Designing a nanobody against an Abi family protein

The target is an Abi family protein from Bacteroidota, possibly just one domain of it: MVTEDIKLILKNLIKSGILPKTMSTRKVVEYLNSKEYHRAKLYLPEFKELLGRRRIGADKNFEFDTLKVIEFEMELQGTISFPVN

The starting nanobody, numbered sequentially along its chain: QVQLVESGGGLVQAGGSLRLSCAASGRTSGLDITGWFRQAPGKEREIVGAINSFFDTTYYADSVRGRVTISRDYAQNTVYLQMNSLKPEDTAVYYCAAGNLRGLGSGPGLDPFIYWGQGTQVTVSS

In silico complex, binder last:
Amino acid sequence: MVTEDIKLILKNLIKSGILPKTMSTRKVVEYLNSKEYHRAKLYLPEFKELLGRRRIGADKNFEFDTLKVIEFEMELQGTISFPVN
Amino acid sequence: QVQLVESGGGLVQAGGSLRLSCAASGRTSGLDITGWFRQAPGKEREIVGAINSFFDTTYYADSVRGRVTISRDYAQNTVYLQMNSLKPEDTAVYYCAAGNLRGLGSGPGLDPFIYWGQGTQVTVSS
Repeated sequence: MVTEDIKLILKNLIKSGILPKTMSTRKVVEYLNSKEYHRAKLYLPEFKELLGRRRIGADKNFEFDTLKVIEFEMELQGTISFPVN
Repeated sequence: QVQLVESGGGLVQAGGSLRLSCAASGRTSGLDITGWFRQAPGKEREIVGAINSFFDTTYYADSVRGRVTISRDYAQNTVYLQMNSLKPEDTAVYYCAAGNLRGLGSGPGLDPFIYWGQGTQVTVSS
């Protein structure tokens, strides 16, 4: 589970502009870099709230919340903060 | 596995320009962010700016905004920091650093910058 400290850092990176606020479907597929999370999968209803998917402009054009995509990827990898020795 | 080498530092008069280079070698394929940092004597290291190659985004600290540009040469695996209108307060050791934002939570602390160069001195005389 992504901690509140990590979420705050990600929000600050987005506010700075080094991370974009949203990602296209193509960028999400590329970011997750997994055969399981292909375009058709990301359009399933469970990913709308999970990844903040919303329609933009013309039909079948979507964007996703960058914060939620990154948090999802971190949980997929089982990402954990390591203690400093 | 990754080595970063800064070059291009030196002595320059106020109002002048310098271009710093950060050449990367080794296993660079997983790196998606390169940052430029500086540290003046007796002060904490501060970010100057960064470039994210995955999202094609850049960031500049307010203290240098409008006077610096970060660019990348993918063929030479090199990131540049172009500094213009230099001021004596820009005098510092400049470091490049590189890392992977996708590994942010799995590294030590919450710092995406894993690899660091040795630094290059920039001195701006009045």

Every structure and binding effect described here is a computed prediction, not a measurement.

What happens when round 1 changes the binder's alanine 50 to phenylalanine and phenylalanine 54 to arginine, both in CDR2? Predicted affinity falls sharply from the starting baseline, and the binder cannot be placed reliably. Originally, Ala50 grazes target Ile18, while Phe54 rests against target Lys27, Glu30 and Tyr31 and hydrogen-bonds to Lys27 through its backbone. Losing that ring may matter, as may the added bulk at 50.

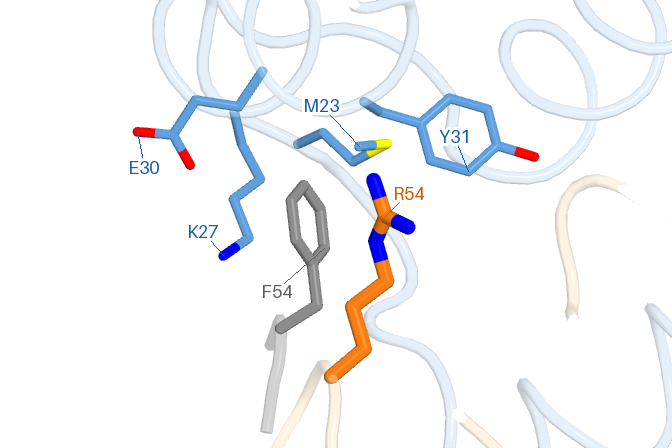
Phenylalanine 54 to arginine near target Lys27, Glu30 and Tyr31, with the old side chain gray, the new one orange and target residues blue. Only one of the repeated predictions is pictured each time, with dashes for its possible hydrogen bonds; the text counts only contacts that most of the models share.

How do arginine 102 to tyrosine and leucine 104 to tryptophan, in CDR3, fare? They come out behind in the prediction. Trp104 presses on target Ile9, Leu10, Leu13 and Met74, which leucine only brushes. Tyr102 still lies against target Tyr31 but lacks arginine's hydrogen bond to its backbone, a loss that may outweigh the added packing.

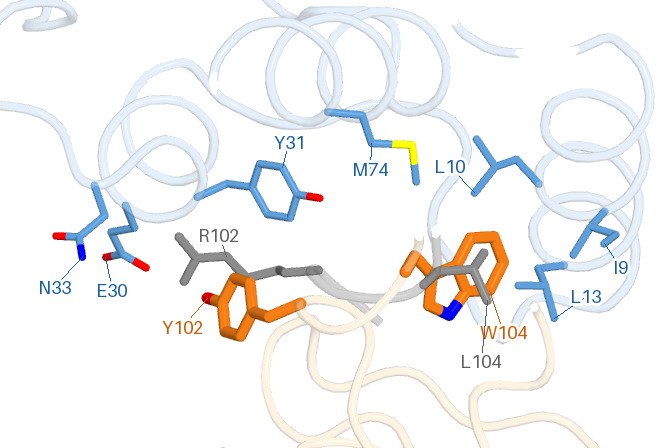
Arginine 102 to tyrosine and leucine 104 to tryptophan, with target Ile9, Leu10, Leu13, Tyr31 and Met74.

What about phenylalanine 54 to tryptophan with arginine 102 to serine? Predicted affinity is much lower, and no dependable pose emerges. Both original residues touch target Tyr31, so the pair may remove two supports from one patch.

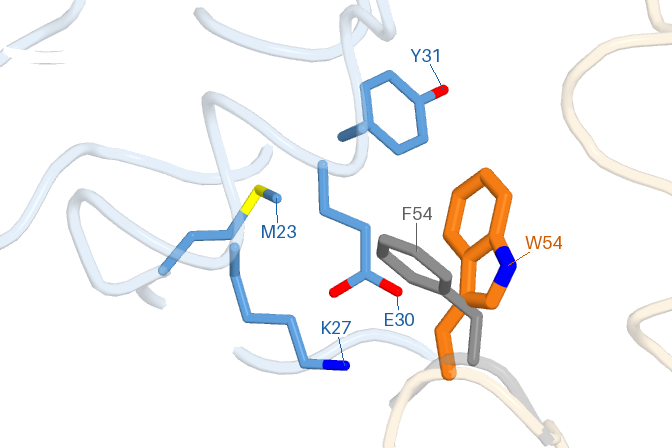
Phenylalanine 54 to tryptophan, laid onto the earlier pose, near target Lys27, Glu30 and Tyr31.

Round 4 tries phenylalanine 54 to leucine and threonine 58 to phenylalanine: what follows? The pair is predicted to diminish binding greatly. Leu54 keeps only target Tyr31 of the ring's partners, and Phe58 loses threonine's faint contact with target Gly17 and Ile18. Binder Asp56 gains a salt bridge to target Lys27, but binder Arg102 stops packing against Tyr31. Leucine seems too small to cover this helical surface.

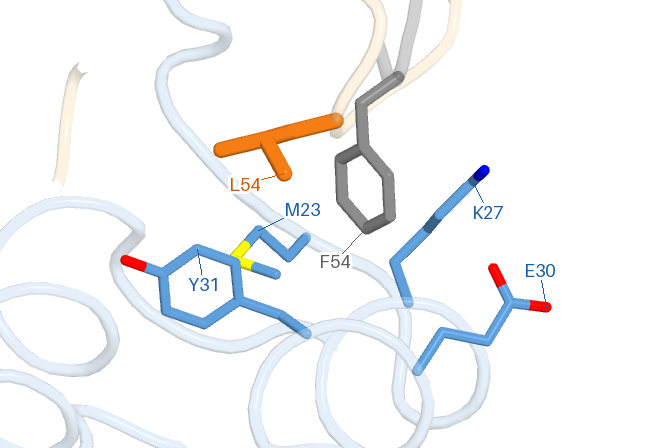
Phenylalanine 54 to leucine beside target Lys27, Glu30 and Tyr31.

Where do isoleucine 51 to leucine and leucine 104 to valine lead? Predicted affinity is about unchanged, so the baseline stays. Either residue at 51 just skims target Ile18. Val104 trades several light contacts for firmer packing on target Met74, while binder Ala50 and Arg102 settle against target Ile18 and Glu73, respectively. These conservative hydrophobic swaps appear tolerated.

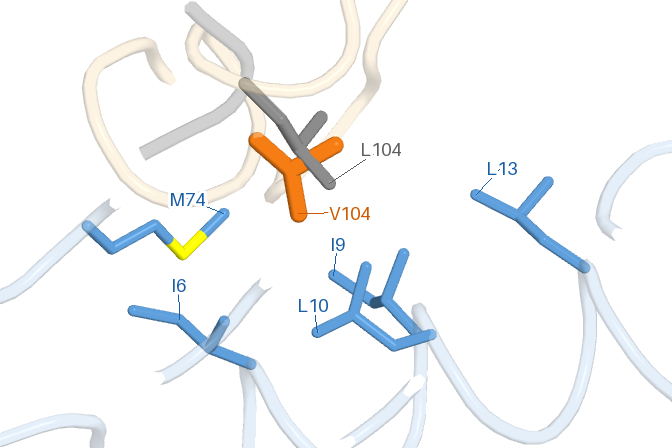
Leucine 104 to valine among target Ile6, Ile9, Leu10, Leu13 and Met74.

What comes of leucine 101 to asparagine plus serine 106 to histidine? Predicted affinity decreases. Leu101 sits against target Leu19, whereas polar Asn101 only grazes Leu19 and Tyr31, probably a poor match for that nonpolar surface. Position 106 exchanges a faint touch on target Thr79 for one on Phe82. The pose shifts, and binder Arg102 loses its hydrogen bond to Tyr31.

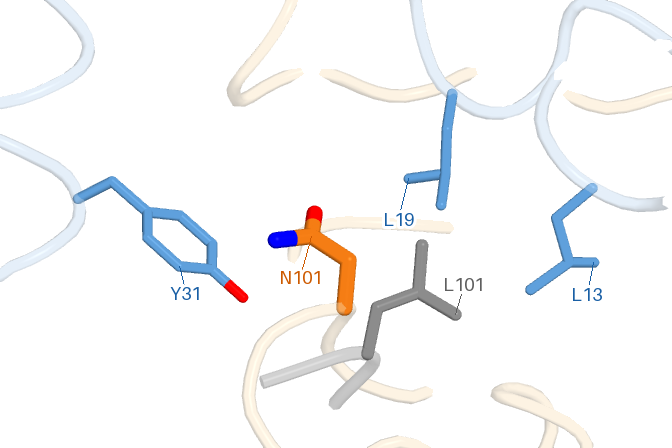
Leucine 101 to asparagine near target Leu13, Leu19 and Tyr31.

How does round 7, glycine 105 to alanine with serine 106 to isoleucine, compare? Predicted affinity is lower. Ala105 brushes target Ile6 and Met74 much as glycine does, but both positions lose their light contact with target Thr79. Binder Ala50 moves against target Ile18. These small differences do not clearly explain the drop.

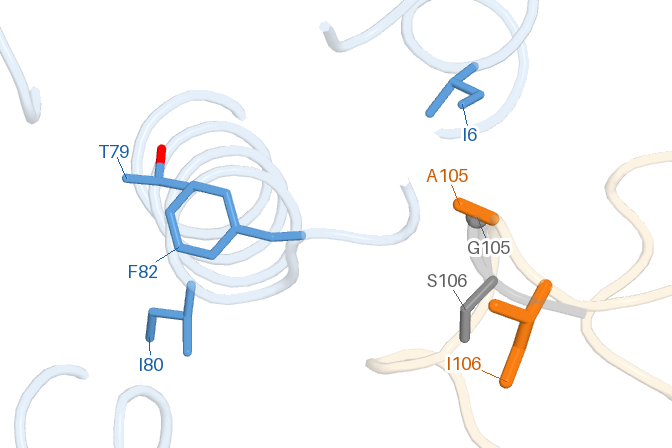
Glycine 105 to alanine and serine 106 to isoleucine, with target Ile6, Thr79 and Phe82.

What is the effect of asparagine 52 to aspartate and glycine 105 to leucine? The variant comes out behind in the prediction. Leu105 nestles against target Tyr31, Ile70 and Met74, far more packing than glycine offers. Asp52, however, gives up asparagine's contact with target Ile18, and a charge beside that hydrophobic residue may be the cost.

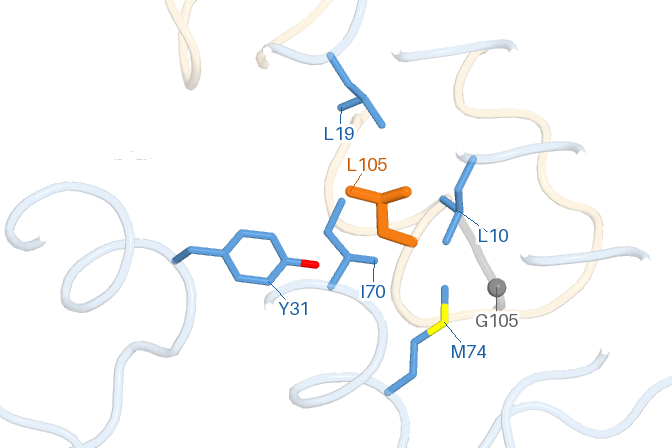
Glycine 105 to leucine, with the old binder laid onto the new pose, near target Tyr31, Ile70 and Met74.

And phenylalanine 54 to leucine combined with serine 106 to isoleucine? Predicted affinity falls steeply, leaving no trustworthy pose. Every replacement of Phe54 so far accompanies a large loss, which suggests its fit against target Lys27, Glu30 and Tyr31 matters, though it is never mutated alone.

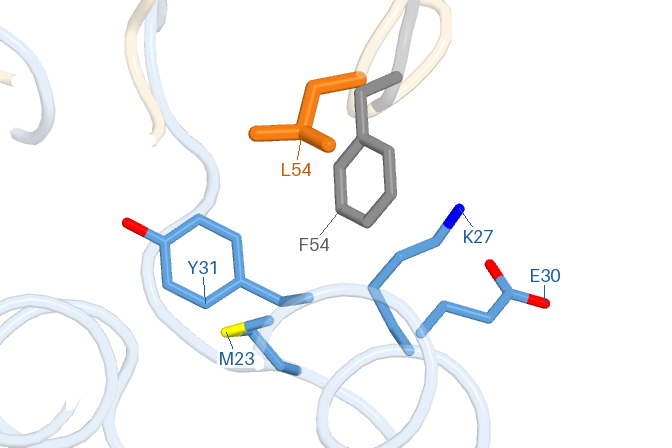
Phenylalanine 54 to leucine alongside target Met23, Lys27, Glu30 and Tyr31.

What does round 10 yield with serine 106 to arginine and proline 112 to isoleucine? Predicted affinity rises, and both mutations enter the baseline. Where serine only skims target Thr79, the long Arg106 lies along target Gln77 and hydrogen-bonds to it. Ile112 lightly reaches target Leu13, where proline has no lasting contact, and binder Leu104 now packs against target Ile6. Either mutation could be responsible.

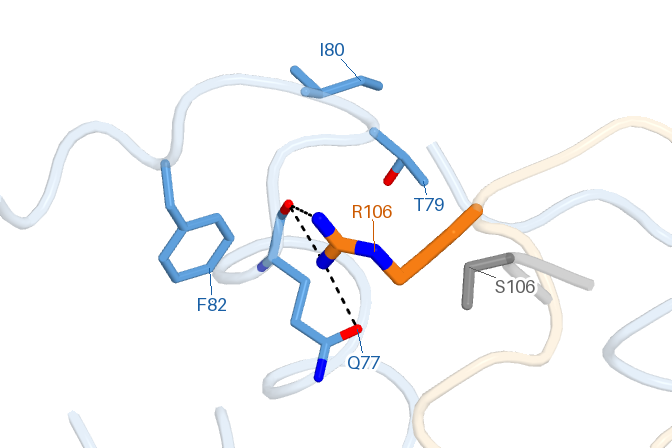
Serine 106 to arginine near target Gln77, Thr79 and Phe82.

How do phenylalanine 55 to leucine and leucine 101 to valine perform? Predicted affinity is far lower, with no reliable placement of the binder. In the baseline, Phe55 covers target Leu19, Pro20 and Met23, and Leu101 also meets Leu19. Shrinking both plausibly leaves this hydrophobic loop underfilled.

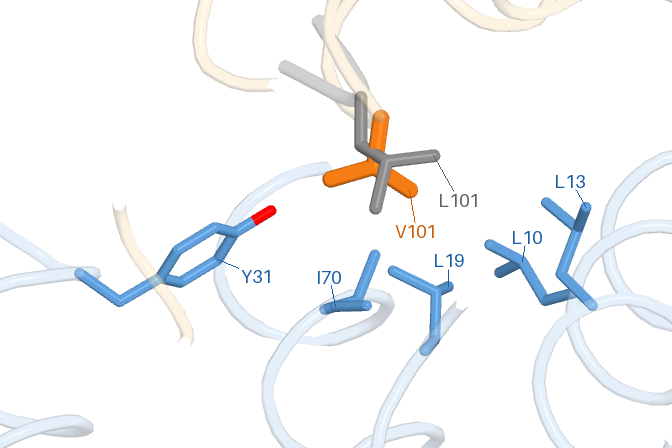
Leucine 101 to valine near target Leu13, Leu19 and Tyr31.

What if glycine 105 to alanine joins isoleucine 112 to proline? Predicted affinity decreases greatly. Ala105 gains packing on target Met74, but the restored proline loses the touch on target Leu13, and binder Leu104 comes away from target Ile6 and Met74. Since Arg106 is still present, Ile112 may be helping the loop sit well, or Ala105 may disturb it.

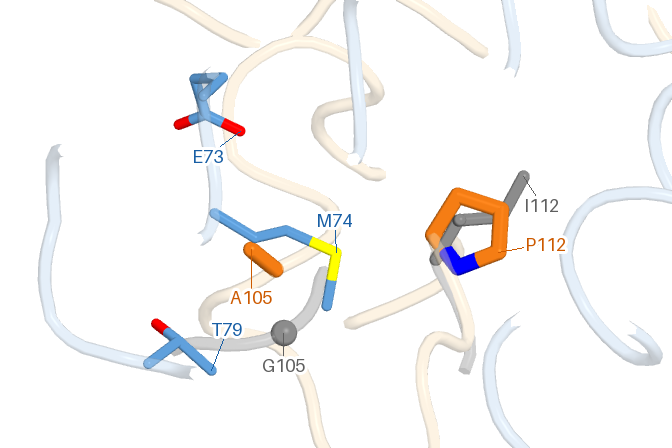
Glycine 105 to alanine and isoleucine 112 to proline, with the old binder laid onto the new pose, near target Glu73, Met74 and Thr79.

Round 13 pairs phenylalanine 55 to lysine with arginine 106 to threonine: how does it do? It comes out far behind in the prediction, and its pose is uncertain. Lysine brings a charge where the ring meets target Leu19, Pro20 and Met23, and threonine is probably too short to reach target Gln77.

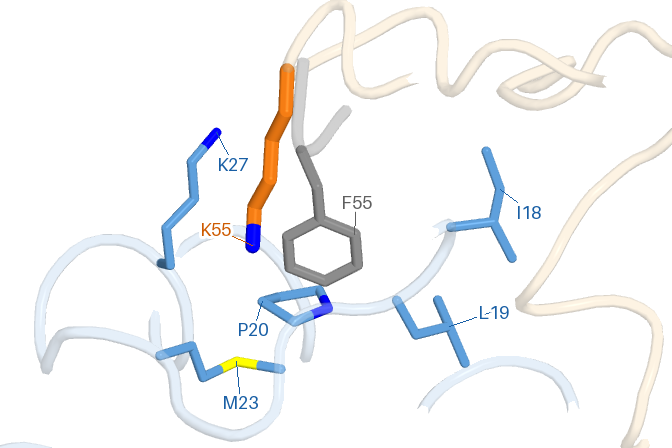
Phenylalanine 55 to lysine, laid onto the earlier pose, near target Leu19, Pro20 and Met23.

What do glycine 103 to serine and glycine 105 to leucine do? They are predicted to boost binding, and both join the baseline. Position 103 makes no steady contact before or after. Leu105 packs against target Met74, where glycine only grazes target Ile6 and Thr79. Binder Leu101 adds target Leu10 and Ile70, and binder Phe55 adds target Lys27, although binder Arg102 and Arg106 stop packing on target Tyr31 and Gln77, respectively. Better hydrophobic filling may explain the gain. Leu105 also appears in round 8's predicted loss, so its companions evidently matter.

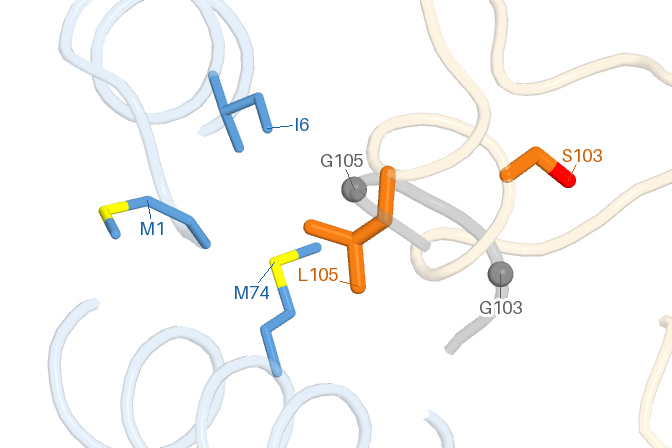
Glycine 105 to leucine and glycine 103 to serine, with target Met1, Ile6 and Met74.

How about leucine 104 to threonine with arginine 106 to glutamate? Predicted affinity falls a long way. Leu104 by now lies against target Ile6, Ile9 and Met74, while Arg106 merely brushes target Phe82; neither replacement holds a contact. Binder Arg102 regains its bond to target Tyr31, but binder Phe55 and Leu110 leave target Lys27 and Asp5, respectively. The lost hydrophobic packing at 104 is the likelier cause.

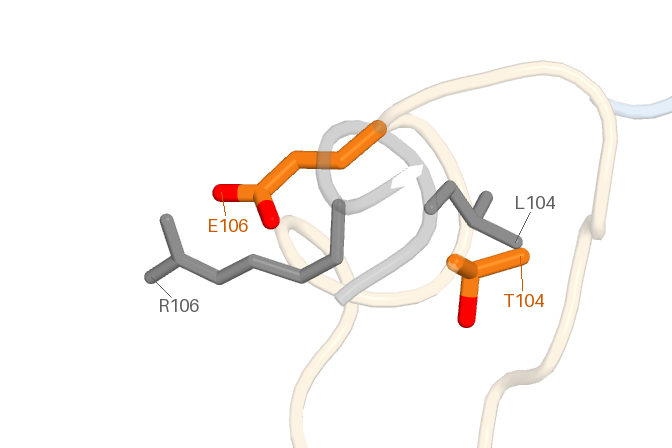
Leucine 104 to threonine and arginine 106 to glutamate, with the old binder laid onto the new pose and no target residue close enough to draw.

What results from leucine 104 to asparagine and leucine 110 to lysine? Predicted affinity is much lower. Asn104 loses leucine's contacts, and Lys110 swaps packing on target Asp5, Ile6 and Ile9 for a salt bridge to Asp5. Binder Leu105 picks up target Ile9 and Leu10, and binder Phe55 reaches target Tyr31, but binder Leu101 lets go of Leu10 and Ile70. A charge pair apparently cannot replace two leucines on this helix.

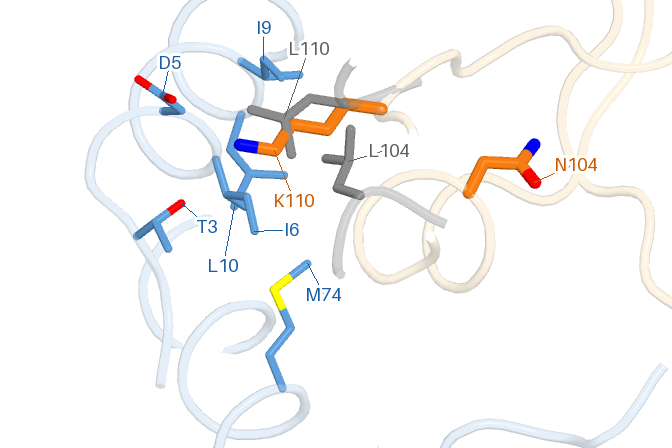
Leucine 110 to lysine and leucine 104 to asparagine, with target Asp5, Ile6, Ile9 and Met74.

How do asparagine 52 to serine and threonine 57 to arginine turn out? Predicted affinity decreases. Ser52 keeps the contact with target Ile18. Arg57 extends threonine's packing from Ile18 to target Leu19 and Pro20, and its hydrogen bond moves from the Ile18 backbone to that of target Gly17. Binder Phe55 gains target Tyr31, while binder Leu101 loses target Leu10. The contacts offer no clear explanation.

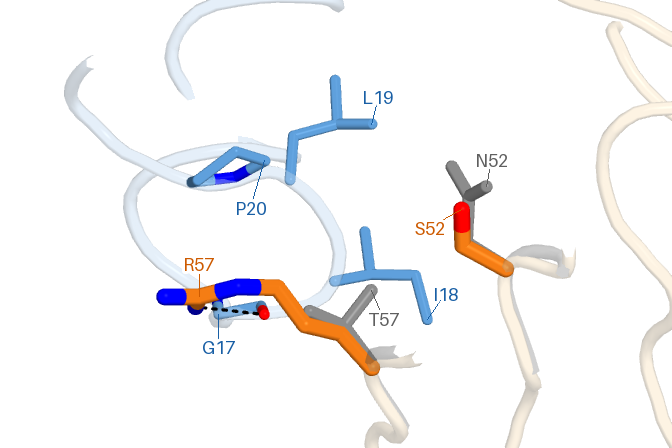
Threonine 57 to arginine and asparagine 52 to serine, beside target Gly17, Ile18, Leu19 and Pro20.

The best design overall comes from round 14 and carries Ser103, Leu105, Arg106 and Ile112. Its interface is confidently modelled, and its predicted affinity is far higher than at the start: QVQLVESGGGLVQAGGSLRLSCAASGRTSGLDITGWFRQAPGKEREIVGAINSFFDTTYYADSVRGRVTISRDYAQNTVYLQMNSLKPEDTAVYYCAAGNLRSLLRGPGLDIFIYWGQGTQVTVSS

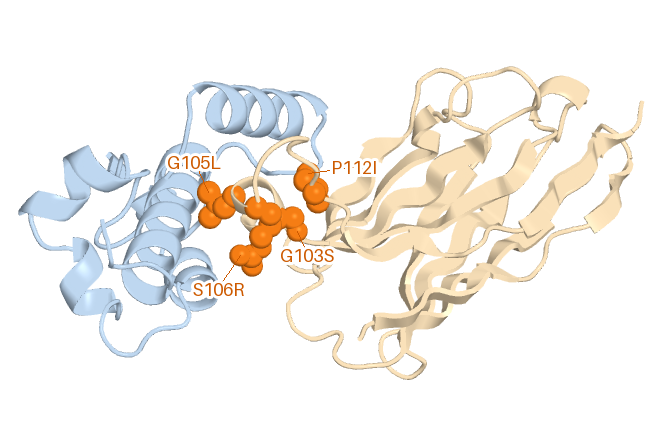
The final complex, with the target pale blue, the binder pale orange and side chains that differ from the start as orange spheres.

What, then, does this target want from a binder? In CDR2, the predictions favor phenylalanine at 54, against target Lys27, Glu30 and Tyr31, and at 55, over target Leu19, Pro20, Met23 and Lys27. They also favor keeping binder Asn52, Thr57 and Tyr59 around target Ile18, with Thr57 bonded to its backbone.

In CDR3, they favor aliphatic side chains: leucines at 101, 104, 105 and 110 and isoleucine at 112, together covering target Ile6, Ile9, Leu10, Leu13, Leu19, Ile70 and Met74. Binder Arg102 ends with a salt bridge to target Glu73 and packing on Gln77. Binder Ser103 and Arg106 belong to favored pairs but make little or no final contact.

The predictions disfavor replacing either phenylalanine, putting polar or charged residues at 101, 104 or 110, and trading hydrophobic packing for a salt bridge. Because every round changes two residues, each preference at a single position remains an inference.